# Mutating an antibody Fv against a Streptomyces barstar domain

## The starting design

The starting design was an antibody Fv, a pair of heavy and light variable domains, modelled against a barstar (barnase inhibitor) domain-containing protein from Streptomyces.

Target sequence: MTLDPQPLAPALASAEEAGWTTVRLDLDGVRSKAALMRRCAAALRVPEWFGGNWDALADALIDLSWLPDAPGRLLAVTSWRGYAAERAEDWETLGEVLEEAVDFWRGQRGAPPLTVVLAG

Starting design: VH: EVQLVQSGAEVKKPGASVKVSCKASGYTFTSDYMHWVRQAPGQGLEWIGGIVPVRGIAYYRRKFQGRVTMTADTSTSTVYMELSSLRSEDTAVYYCARDRYGYNWWTDPLAYWGQGTLVTVSS VL: DVQVTQSPSSLSASVGDRVTITCRSSQSITGFYGSKLFSWYLHKPGKAPQLLIYDISSLESGVPDRFSGSGSGTDFTLTISSLQPEDFATYYCLQGHLSAYTFGQGTKVEIK

Backbone model:
């Protein structure tokens, strides 16, 4: 994952002022792919059909129809350094899945954008 | 060919309101994002806000919050910006501008510009 | 709100000169995915602004290759390699962040 960490509070304040939906993906204590998938499902409020794997996460991120209607969506990834250090390969995969989702929404005319910030 | 044609110049007194229009042609209006930018005499460019016409969702720079309203009429491919409680410092040329691609509100540069509308606020 | 500081506020130059204009933002573009919205505009009195550079370094169609953009993070540069008579104008950078756009204060390039 190639994002530079940003202060969380200013990022959330900017999203609130813009009327954006915010989603907090807290990775504190996450040490497995299964735990990551449960945390993602909870943070994104994914419906019960969520399969709990990379493909299911990618599909959920390009849908998001269950989230509030808003001008945009900010996904804030917090407490991530421990996970990134211990699960470097899965951390890289998560970054790729998130970036692809952002690019997907960038290409959807009239749809609200998605972006991601690393809190640090 | 993308074209943005704005309404004509306006002269207003302090405390009044002004409504500037921007008519779009040469593309599918309902899927684009439209922004408003102004330039006061001797000053730089200042972004005011933008609207997603198809969803009717607008976002405004904080200093204009409460004084500006942006609306769209998709049947006429027209966007409006109304600025209320006018002050002399609101004297400016007001531009509508469309993003380059029309796909993503926050990531696109402002490639297409209207001709500008001079609004003069004087007592 | 994102703040963008542009410098210099003005400069005097001759035809053929190399001109460099810089912008510094309070918000890094490498902190958010898809955040490449940093662009440069030329503005002359009585005319609409003209897009020169988009996505940091991409040249807009019809813009001469003497214009170039570079930068990353918070620091960005517009360069005109050999100034031409039509290049005397005011230049603005623009950063987008979460549906909002912030212009630099502008750099007026005047004939020496």
């Amino acid at each position: 994952m190639t994002l530079d960490p940003q202060p969380l509070a200013p990022a959330l304040a900017s999203a609130e002022e813009a009327g954006w939906t915010t989603v907090r993906l807290d990775l504190d204590g996450v040490r497995s792919k299964a735990a990551l998938m449960r945390r993602c499902a909870a943070a994104l409020r994914v419906p019960e059909w969520f399969g709990g794997n990379w493909d299911a996460l990618a599909d959920a991120l390009i849908d998001l129809s269950w989230l509030p209607d808003a001008p945009g969506r900010l996904l804030a990834v917090t407490s991530w350094r421990g996970y990134a250090a211990e699960r470097a390969e899965d951390w890289e995969t998560l970054g790729e899945v998130l970036e692809e989702a952002v690019d997907f929404w960038r290409g959807q005319r009239g749809a609200p954008p998605l972006t991601v910030v690393l809190a640090g | 060919e993308v074209q943005l044609v704005q309404s004509g110049a306006e002269v207003k007194k302090p405390g009044a309101s002004v409504k500037v229009s921007c008519k779009a042609s040469g593309y599918t209006f309902t899927s684009d994002y439209m922004h408003w930018v102004r330039q006061a005499p001797g000053q730089g460019l200042e972004w005011i806000g933008g609207i997603v016409p198809v969803r009717g969702i607008a976002y405004y720079r904080r200093k204009f919050q409460g004084r500006v309203t942006m609306t769209a009429d998709t049947s006429t491919s027209t966007v409006y910006m109304e600025l209320s409680s006018l002050r002399s410092e609101d004297t400016a040329v007001y531009y509508c501008a469309r993003d380059r691609y029309g796909y993503n509100w926050w990531t696109d540069p402002l490639a297409y510009w209207g001709q500008g509308t001079l609004v003069t606020v004087s007592s | 709100d994102v703040q963008v500081t542009q410098s210099p506020s003005s400069l005097s130059a001759s035809v053929g000169d190399r001109v460099t204009i810089t912008c510094r933002s309070s918000q890094s573009i490498t902190g958010f995915y898809g955040s490449k919205l940093f662009s440069w505009y030329l503005h002359k009195p009585g005319k609409a602004p003209q897009l020169l550079i988009y996505d940091i370094s991409s040249l807009e169609s019809g813009v001469p290759d003497r214009f170039s953009g570079s930068g990353s993070g918070t620091d960005f540069t517009l360069t005109i390699s050999s100034l031409q008579p039509e290049d005397f104008a005011t230049y603005y950078c623009l950063q987008g962040h979460l549906s909002a756009y912030t212009f630099g204060q502008g750099t007026k390039v005047e004939i020496k």

Every structure here was predicted and every outcome rests on a model's scoring of the interface; nothing was measured. Binder residues are marked heavy or light and numbered sequentially along each chain, without an antibody numbering scheme.

CDR-L1 lay on a largely hydrophobic patch. Light F32 rested against target L74 and V117, while light Y33 sat among target L3, L98, E99, V102 and V116 and paired its backbone with that of target V116. CDR-L3 covered target W20. The heavy chain met the loops around target P71 and R109, and salt bridges joined heavy R55 to target D69, heavy R62 to target E17, and light D55 to target R106.

Each round mutated the incumbent, the best design so far, and was judged against it.

## Round 1: light L98V

Light L98V, in CDR-L3, ranked far lower than the starting design. The leucine had lain against target S14, A15 and W20, and with valine the model could not place the Fv reliably. Valine is shorter and branches nearer the backbone, so it may have fitted this surface poorly. The starting design remained the incumbent.

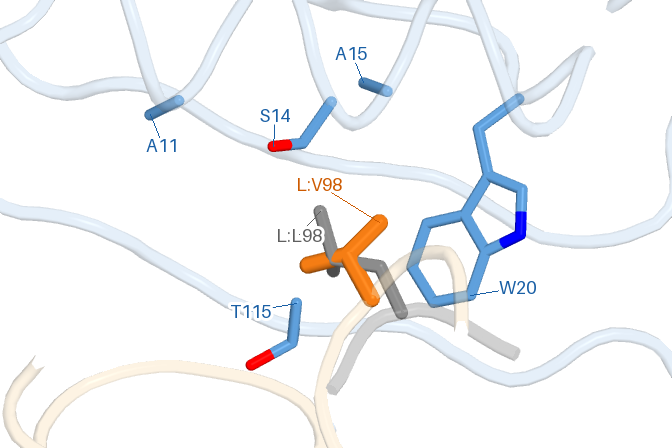
Light L98V laid onto the earlier pose, with the old side chain gray, the new one orange, and target A11, S14, A15, W20 and T115 blue. Dashes in these pictures mark polar contacts in a single prediction; only those that persist from model to model count as bonds in the text.

## Round 2: light A100I

Light A100I, also in CDR-L3, came out ahead in the prediction. Neither alanine nor isoleucine touched the target consistently, but light T30 now leaned on target D4, and the backbone of light G34 hydrogen-bonded to target R106. The larger side chain may have adjusted the neighbouring loops, although its own contacts did not explain the gain. The mutation was carried forward.

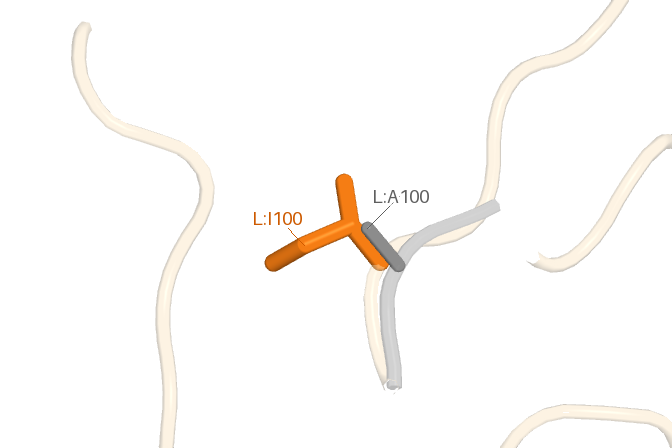
Light A100I, with no target residue near enough to draw.

## Round 3: light L98R

Light L98R made a far poorer predicted binder. In the incumbent the leucine met target S14 and W20; the arginine variant had no dependable placement. Arginine is long and charged, and costly to bury. Together with the valine result, this suggested a site suited to a nonpolar side chain of leucine's size and shape. Leucine stayed.

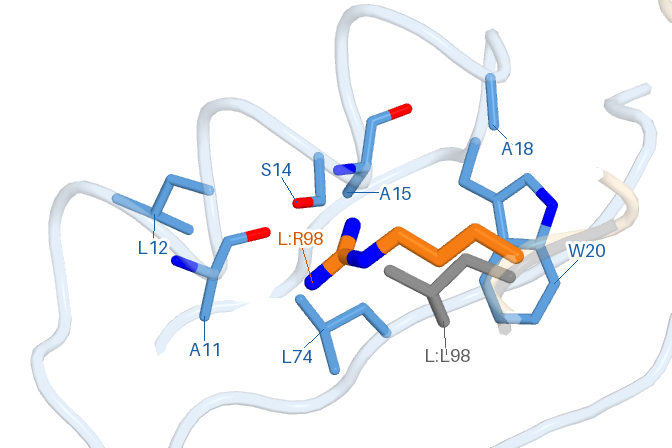
Light L98R laid onto the earlier pose, near target A11, S14, A15, W20 and L74.

## Round 4: heavy S31R and heavy R55G

Heavy S31R in CDR-H1 and heavy R55G in CDR-H2 together came out far behind in the prediction. The serine had touched target R109. The arginine had formed a salt bridge with target D69, hydrogen-bonded to the backbone of target A70 and rested on target P112. The variant's position on the target was uncertain. Glycine cannot supply those side-chain interactions, and an arginine beside target R109 could be repelled, so either mutation might have been responsible. Both were dropped.

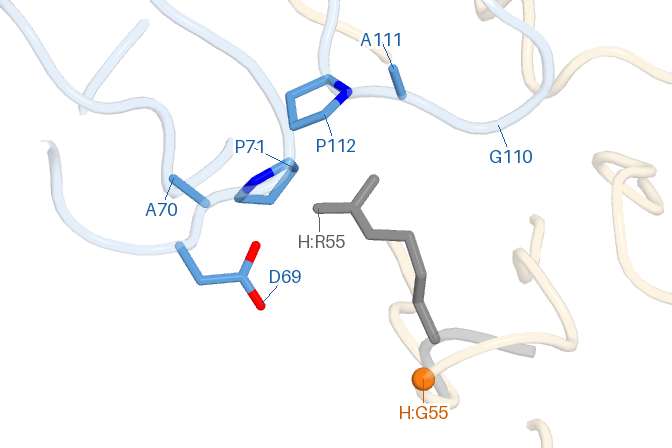
Heavy R55G laid onto the earlier pose, near target D69, A70, P71 and P112.

## Round 5: heavy R55Y

Heavy R55Y, made alone, was far inferior by the score. Again the model found no convincing arrangement of the complex. Tyrosine offers bulk and a hydrogen-bonding group, but no positive charge to pair with target D69. The likely inference, consistent with the glycine variant, was that this target loop favored arginine's charge and reach. The incumbent stood.

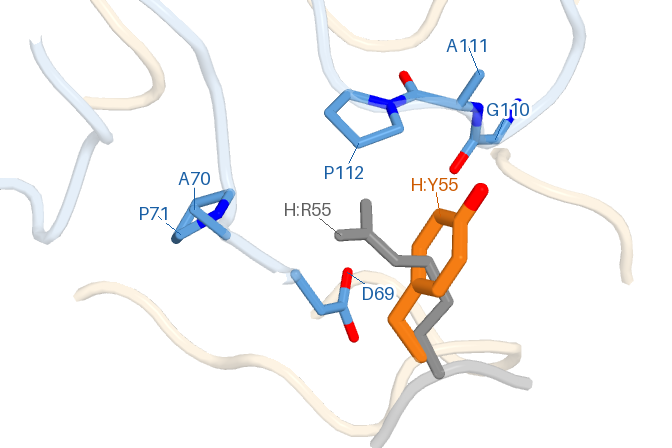
Heavy R55Y laid onto the earlier pose, beside target D69 to P71 and G110 to P112.

## Round 6: heavy D32S

Heavy D32S, in CDR-H1, ranked about level with the incumbent. The aspartate's salt bridge to target R109 disappeared, and serine made no lasting contact in its place. Elsewhere, light Y33 gained a hydrogen bond to target D103 but lost its packing against target L98 and V116. The bridge appeared dispensable, perhaps because water competes well for exposed charges. The mutation was not kept.

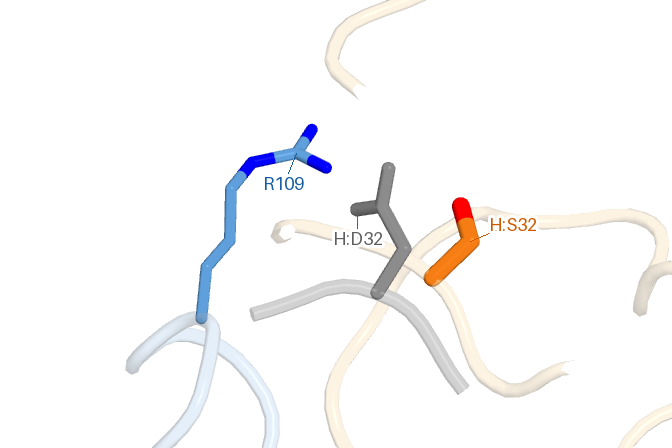
Heavy D32S beside target R109.

## Round 7: heavy W105Y and light Y33M

Combining heavy W105Y in CDR-H3 with light Y33M in CDR-L1 gave a better predicted binder. Heavy Y105 kept the tryptophan's hydrogen bond to the backbone of target P71 and its contact with target P113, though it no longer packed against P71.

Light M33 lost the tyrosine's hydrogen bond to the backbone of target G95, but retained its packing partners and its backbone bonds to target T115 and V116, and also reached target M1. Flexible methionine may have suited this mostly nonpolar pocket, but the gain could not be assigned to either mutation alone. Both entered the incumbent.

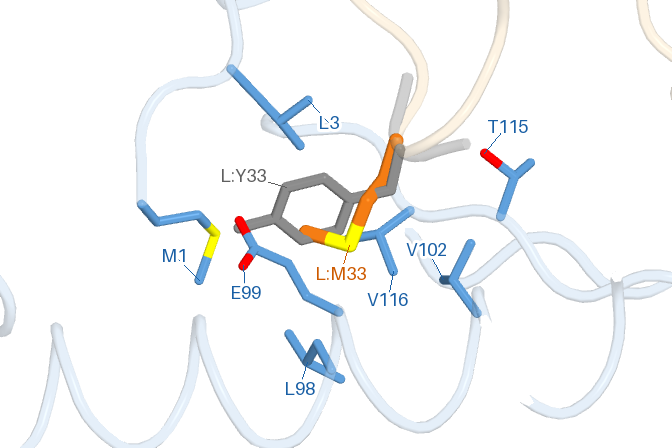
Light Y33M among target M1, L3, L98, E99, V102, T115 and V116.

## Round 8: heavy Y101R and light T30Q

Heavy Y101R in CDR-H3 and light T30Q in CDR-L1 left the ranking essentially unchanged. The tyrosine had only grazed target R109, and the threonine target L3 and D4. Heavy R101 hydrogen-bonded through its backbone to target R109, while light Q30 lay against target D4 and paired backbones with it. These added contacts brought no clear predicted benefit, and neither mutation was retained.

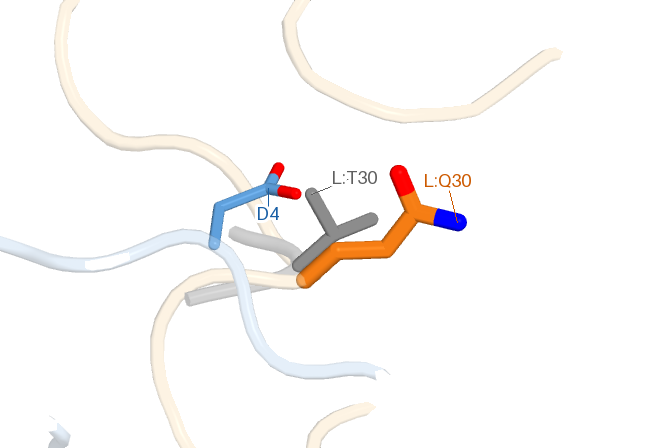
Light T30Q beside target D4.

## Round 9: light M33Y and light S99V

The reversion light M33Y, paired with light S99V in CDR-L3, ranked lower. Tyrosine regained the bond to target G95 but lacked methionine's contact with target M1 and its backbone pairing with target V116. Valine still touched target W20 but, having no hydroxyl, lost serine's hydrogen bond to it. Either change could have contributed, and the incumbent kept light M33 and S99.

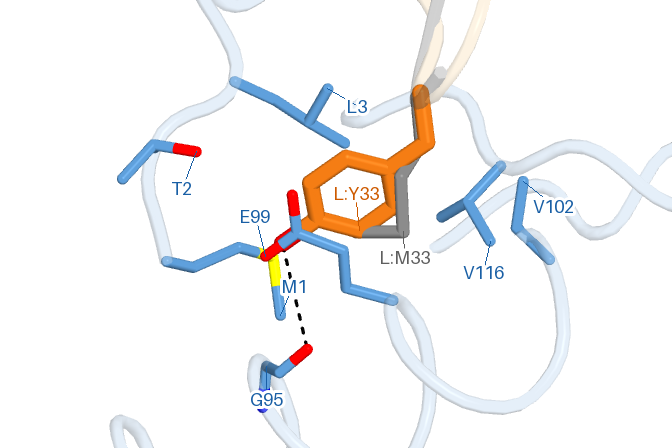
Light M33Y among target M1, L3, G95, E99, V102 and V116.

## Round 10: light S99F

On its own, light S99F was expected to hurt binding. Like valine, phenylalanine lay against target W20 without hydrogen-bonding to it. The salt bridge from heavy R62 to target E17 also disappeared, as did the bond from heavy Y105 to the backbone of target P71. Both replacements fitted the idea that a small polar side chain served here better than a hydrophobic one. Serine stayed.

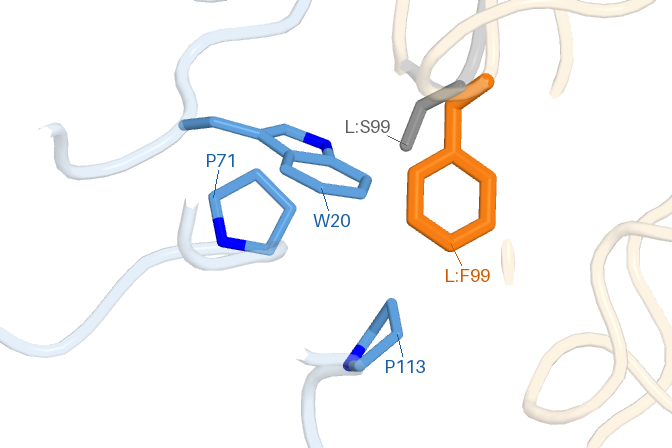
Light S99F with target W20, P71 and P113.

## Round 11: heavy Y33R and heavy Y103D

The variant carrying heavy Y33R in CDR-H1 and heavy Y103D in CDR-H3 was superior by the score. Heavy position 33 had no persistent target contact before or after, and the aspartate gave up the contact heavy Y103 had made with target R109. Nearby, heavy S31 and V52 engaged target G110, and heavy Y101 settled against target R109. A negative charge near that arginine might have helped, but no salt bridge appeared and the mutations were not separated. Both were carried forward.

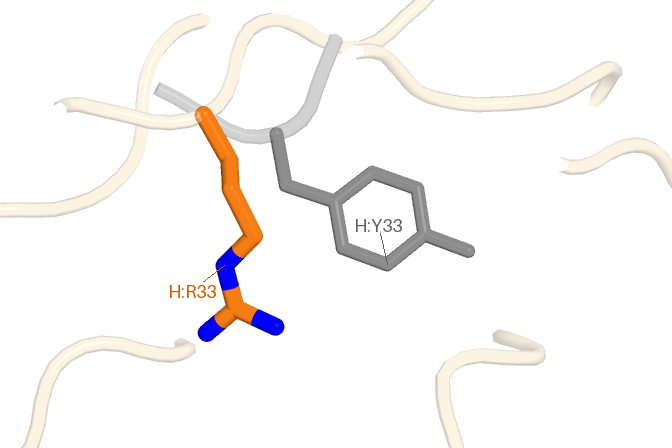
Heavy Y33R, with no target residue within drawing distance.

## Round 12: heavy D108P and light F32S

Heavy D108P in CDR-H3 and light F32S in CDR-L1 fell far behind in the prediction. The phenylalanine had covered target A11, L74 and V117, whereas serine only brushed the surface, and neighbouring light M33 lost its backbone bond to target T115. Heavy position 108 made no regular contact in either form. Removing the ring from a hydrophobic patch was a plausible cause, though proline could also have distorted CDR-H3. The pair was discarded.

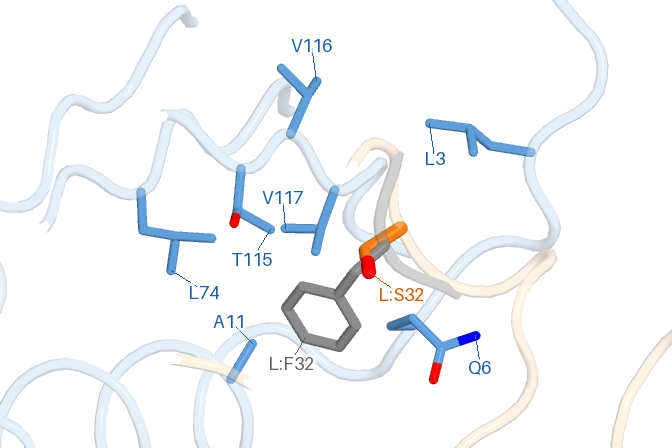
Light F32S facing target A11, L74, T115, V116 and V117.

## Round 13: light L37G and light S58K

With light L37G in CDR-L1 and light S58K in CDR-L2, the design roughly tied with the incumbent. Neither position held a stable target contact before or after, which may explain the tolerance. Target R106 exchanged heavy W106 for heavy N104 as a packing partner. The incumbent was unchanged.

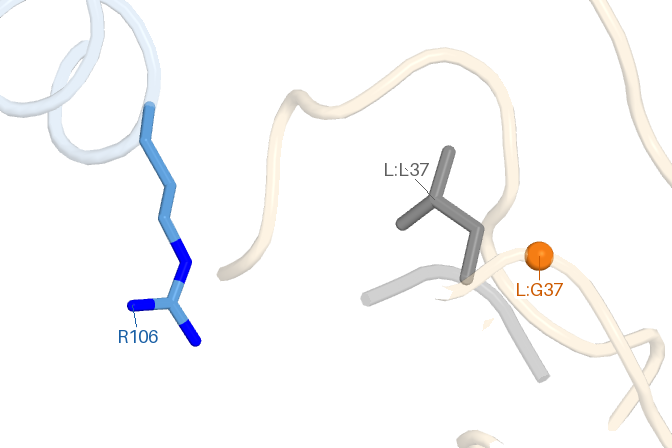
Light L37G near target R106.

## Round 14: light G96D

Light G96D, in CDR-L3, ranked higher. Neither glycine nor aspartate engaged the target steadily, and the differences lay elsewhere. Heavy Y59 met target A18, heavy Y101 hydrogen-bonded to the backbone of target R106, and heavy Y105 lay against that arginine, while heavy S31 and V52 released target G110. Replacing a flexible glycine may have steadied the loop, but the contacts did not establish a cause. This variant became the incumbent.

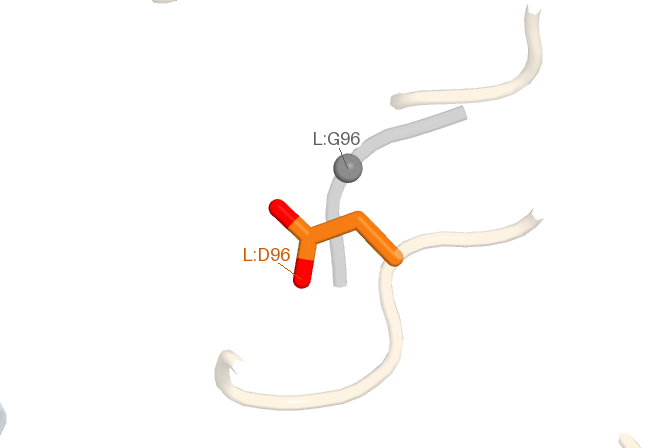
Light G96D, with no target residue close enough to show.

## Round 15: light S28D and light G31Y

Light S28D and light G31Y, both in CDR-L1, produced a poorer predicted binder. The aspartate lost serine's faint contact with target Q6. The glycine had skimmed the target's N-terminal segment and its strand from V116 to L118; tyrosine instead pressed against target D4 and Q6, with a backbone hydrogen bond to the latter. Across the interface, heavy Y59 lost target A18. The ring may have shifted a closely fitted loop, though the new charge could also have mattered. Neither mutation was kept.

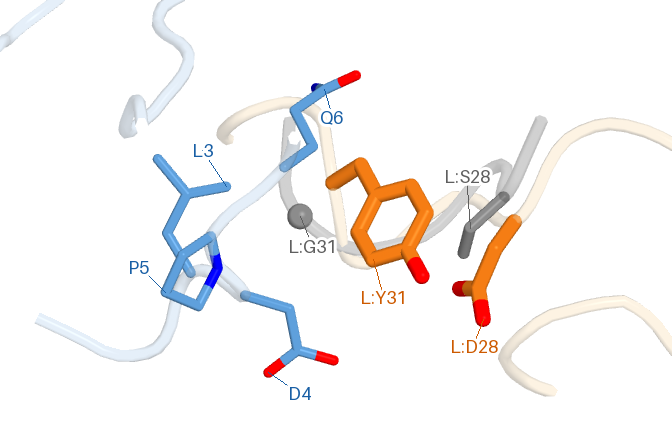
Light G31Y and light S28D beside target L3, D4, P5 and Q6.

## The final design

The incumbent from round 14 was the best overall and ranked far higher than the start. It carried heavy Y33R, Y103D and W105Y with light Y33M, G96D and A100I, and its interface was predicted with confidence.

Final design: VH: EVQLVQSGAEVKKPGASVKVSCKASGYTFTSDRMHWVRQAPGQGLEWIGGIVPVRGIAYYRRKFQGRVTMTADTSTSTVYMELSSLRSEDTAVYYCARDRYGDNYWTDPLAYWGQGTLVTVSS VL: DVQVTQSPSSLSASVGDRVTITCRSSQSITGFMGSKLFSWYLHKPGKAPQLLIYDISSLESGVPDRFSGSGSGTDFTLTISSLQPEDFATYYCLQDHLSIYTFGQGTKVEIK

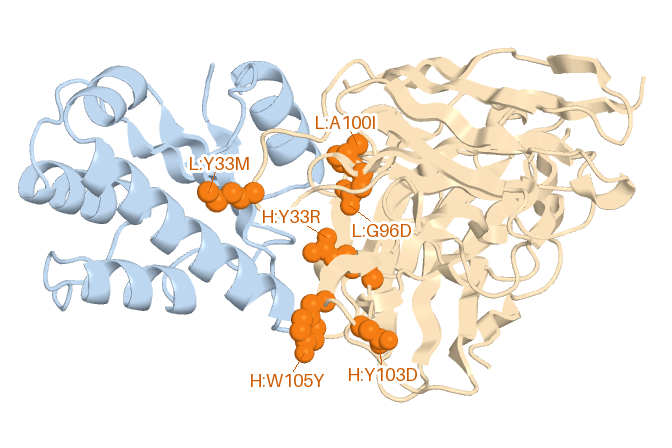
The whole final complex, with the target pale blue, the binder pale orange and the side chains that differ from the start as orange spheres.

## What this target wants from a binder

The clearest preferences in the predictions were for leucine at light 98, against target W20 and its neighbours, and arginine at heavy 55, paired with target D69. Beside target W20 they also favored a small hydrogen-bonding residue, serine, at light 99.

On the hydrophobic patch around target V116 and V117, the favored designs had an aromatic ring at light 32 and a flexible nonpolar methionine at light 33, its backbone paired with the target strand. That evidence came only from paired mutations, as did the support for heavy R33, D103 and Y105. Light I100 and D96 each improved the ranking without a steady contact when introduced, although light I100 lay against target S14, E17 and A18 in the final model.

The predictions argued against shortening or charging light 98, removing the arginine at heavy 55, or making light 99 hydrophobic. More tentatively, they disfavored a small polar residue at light 32, proline at heavy 108, and bulk at light 31 combined with an acid at light 28. Overall, they favored preserving the hydrophobic fit of the light chain and the salt bridge to target D69 while varying the loops around them.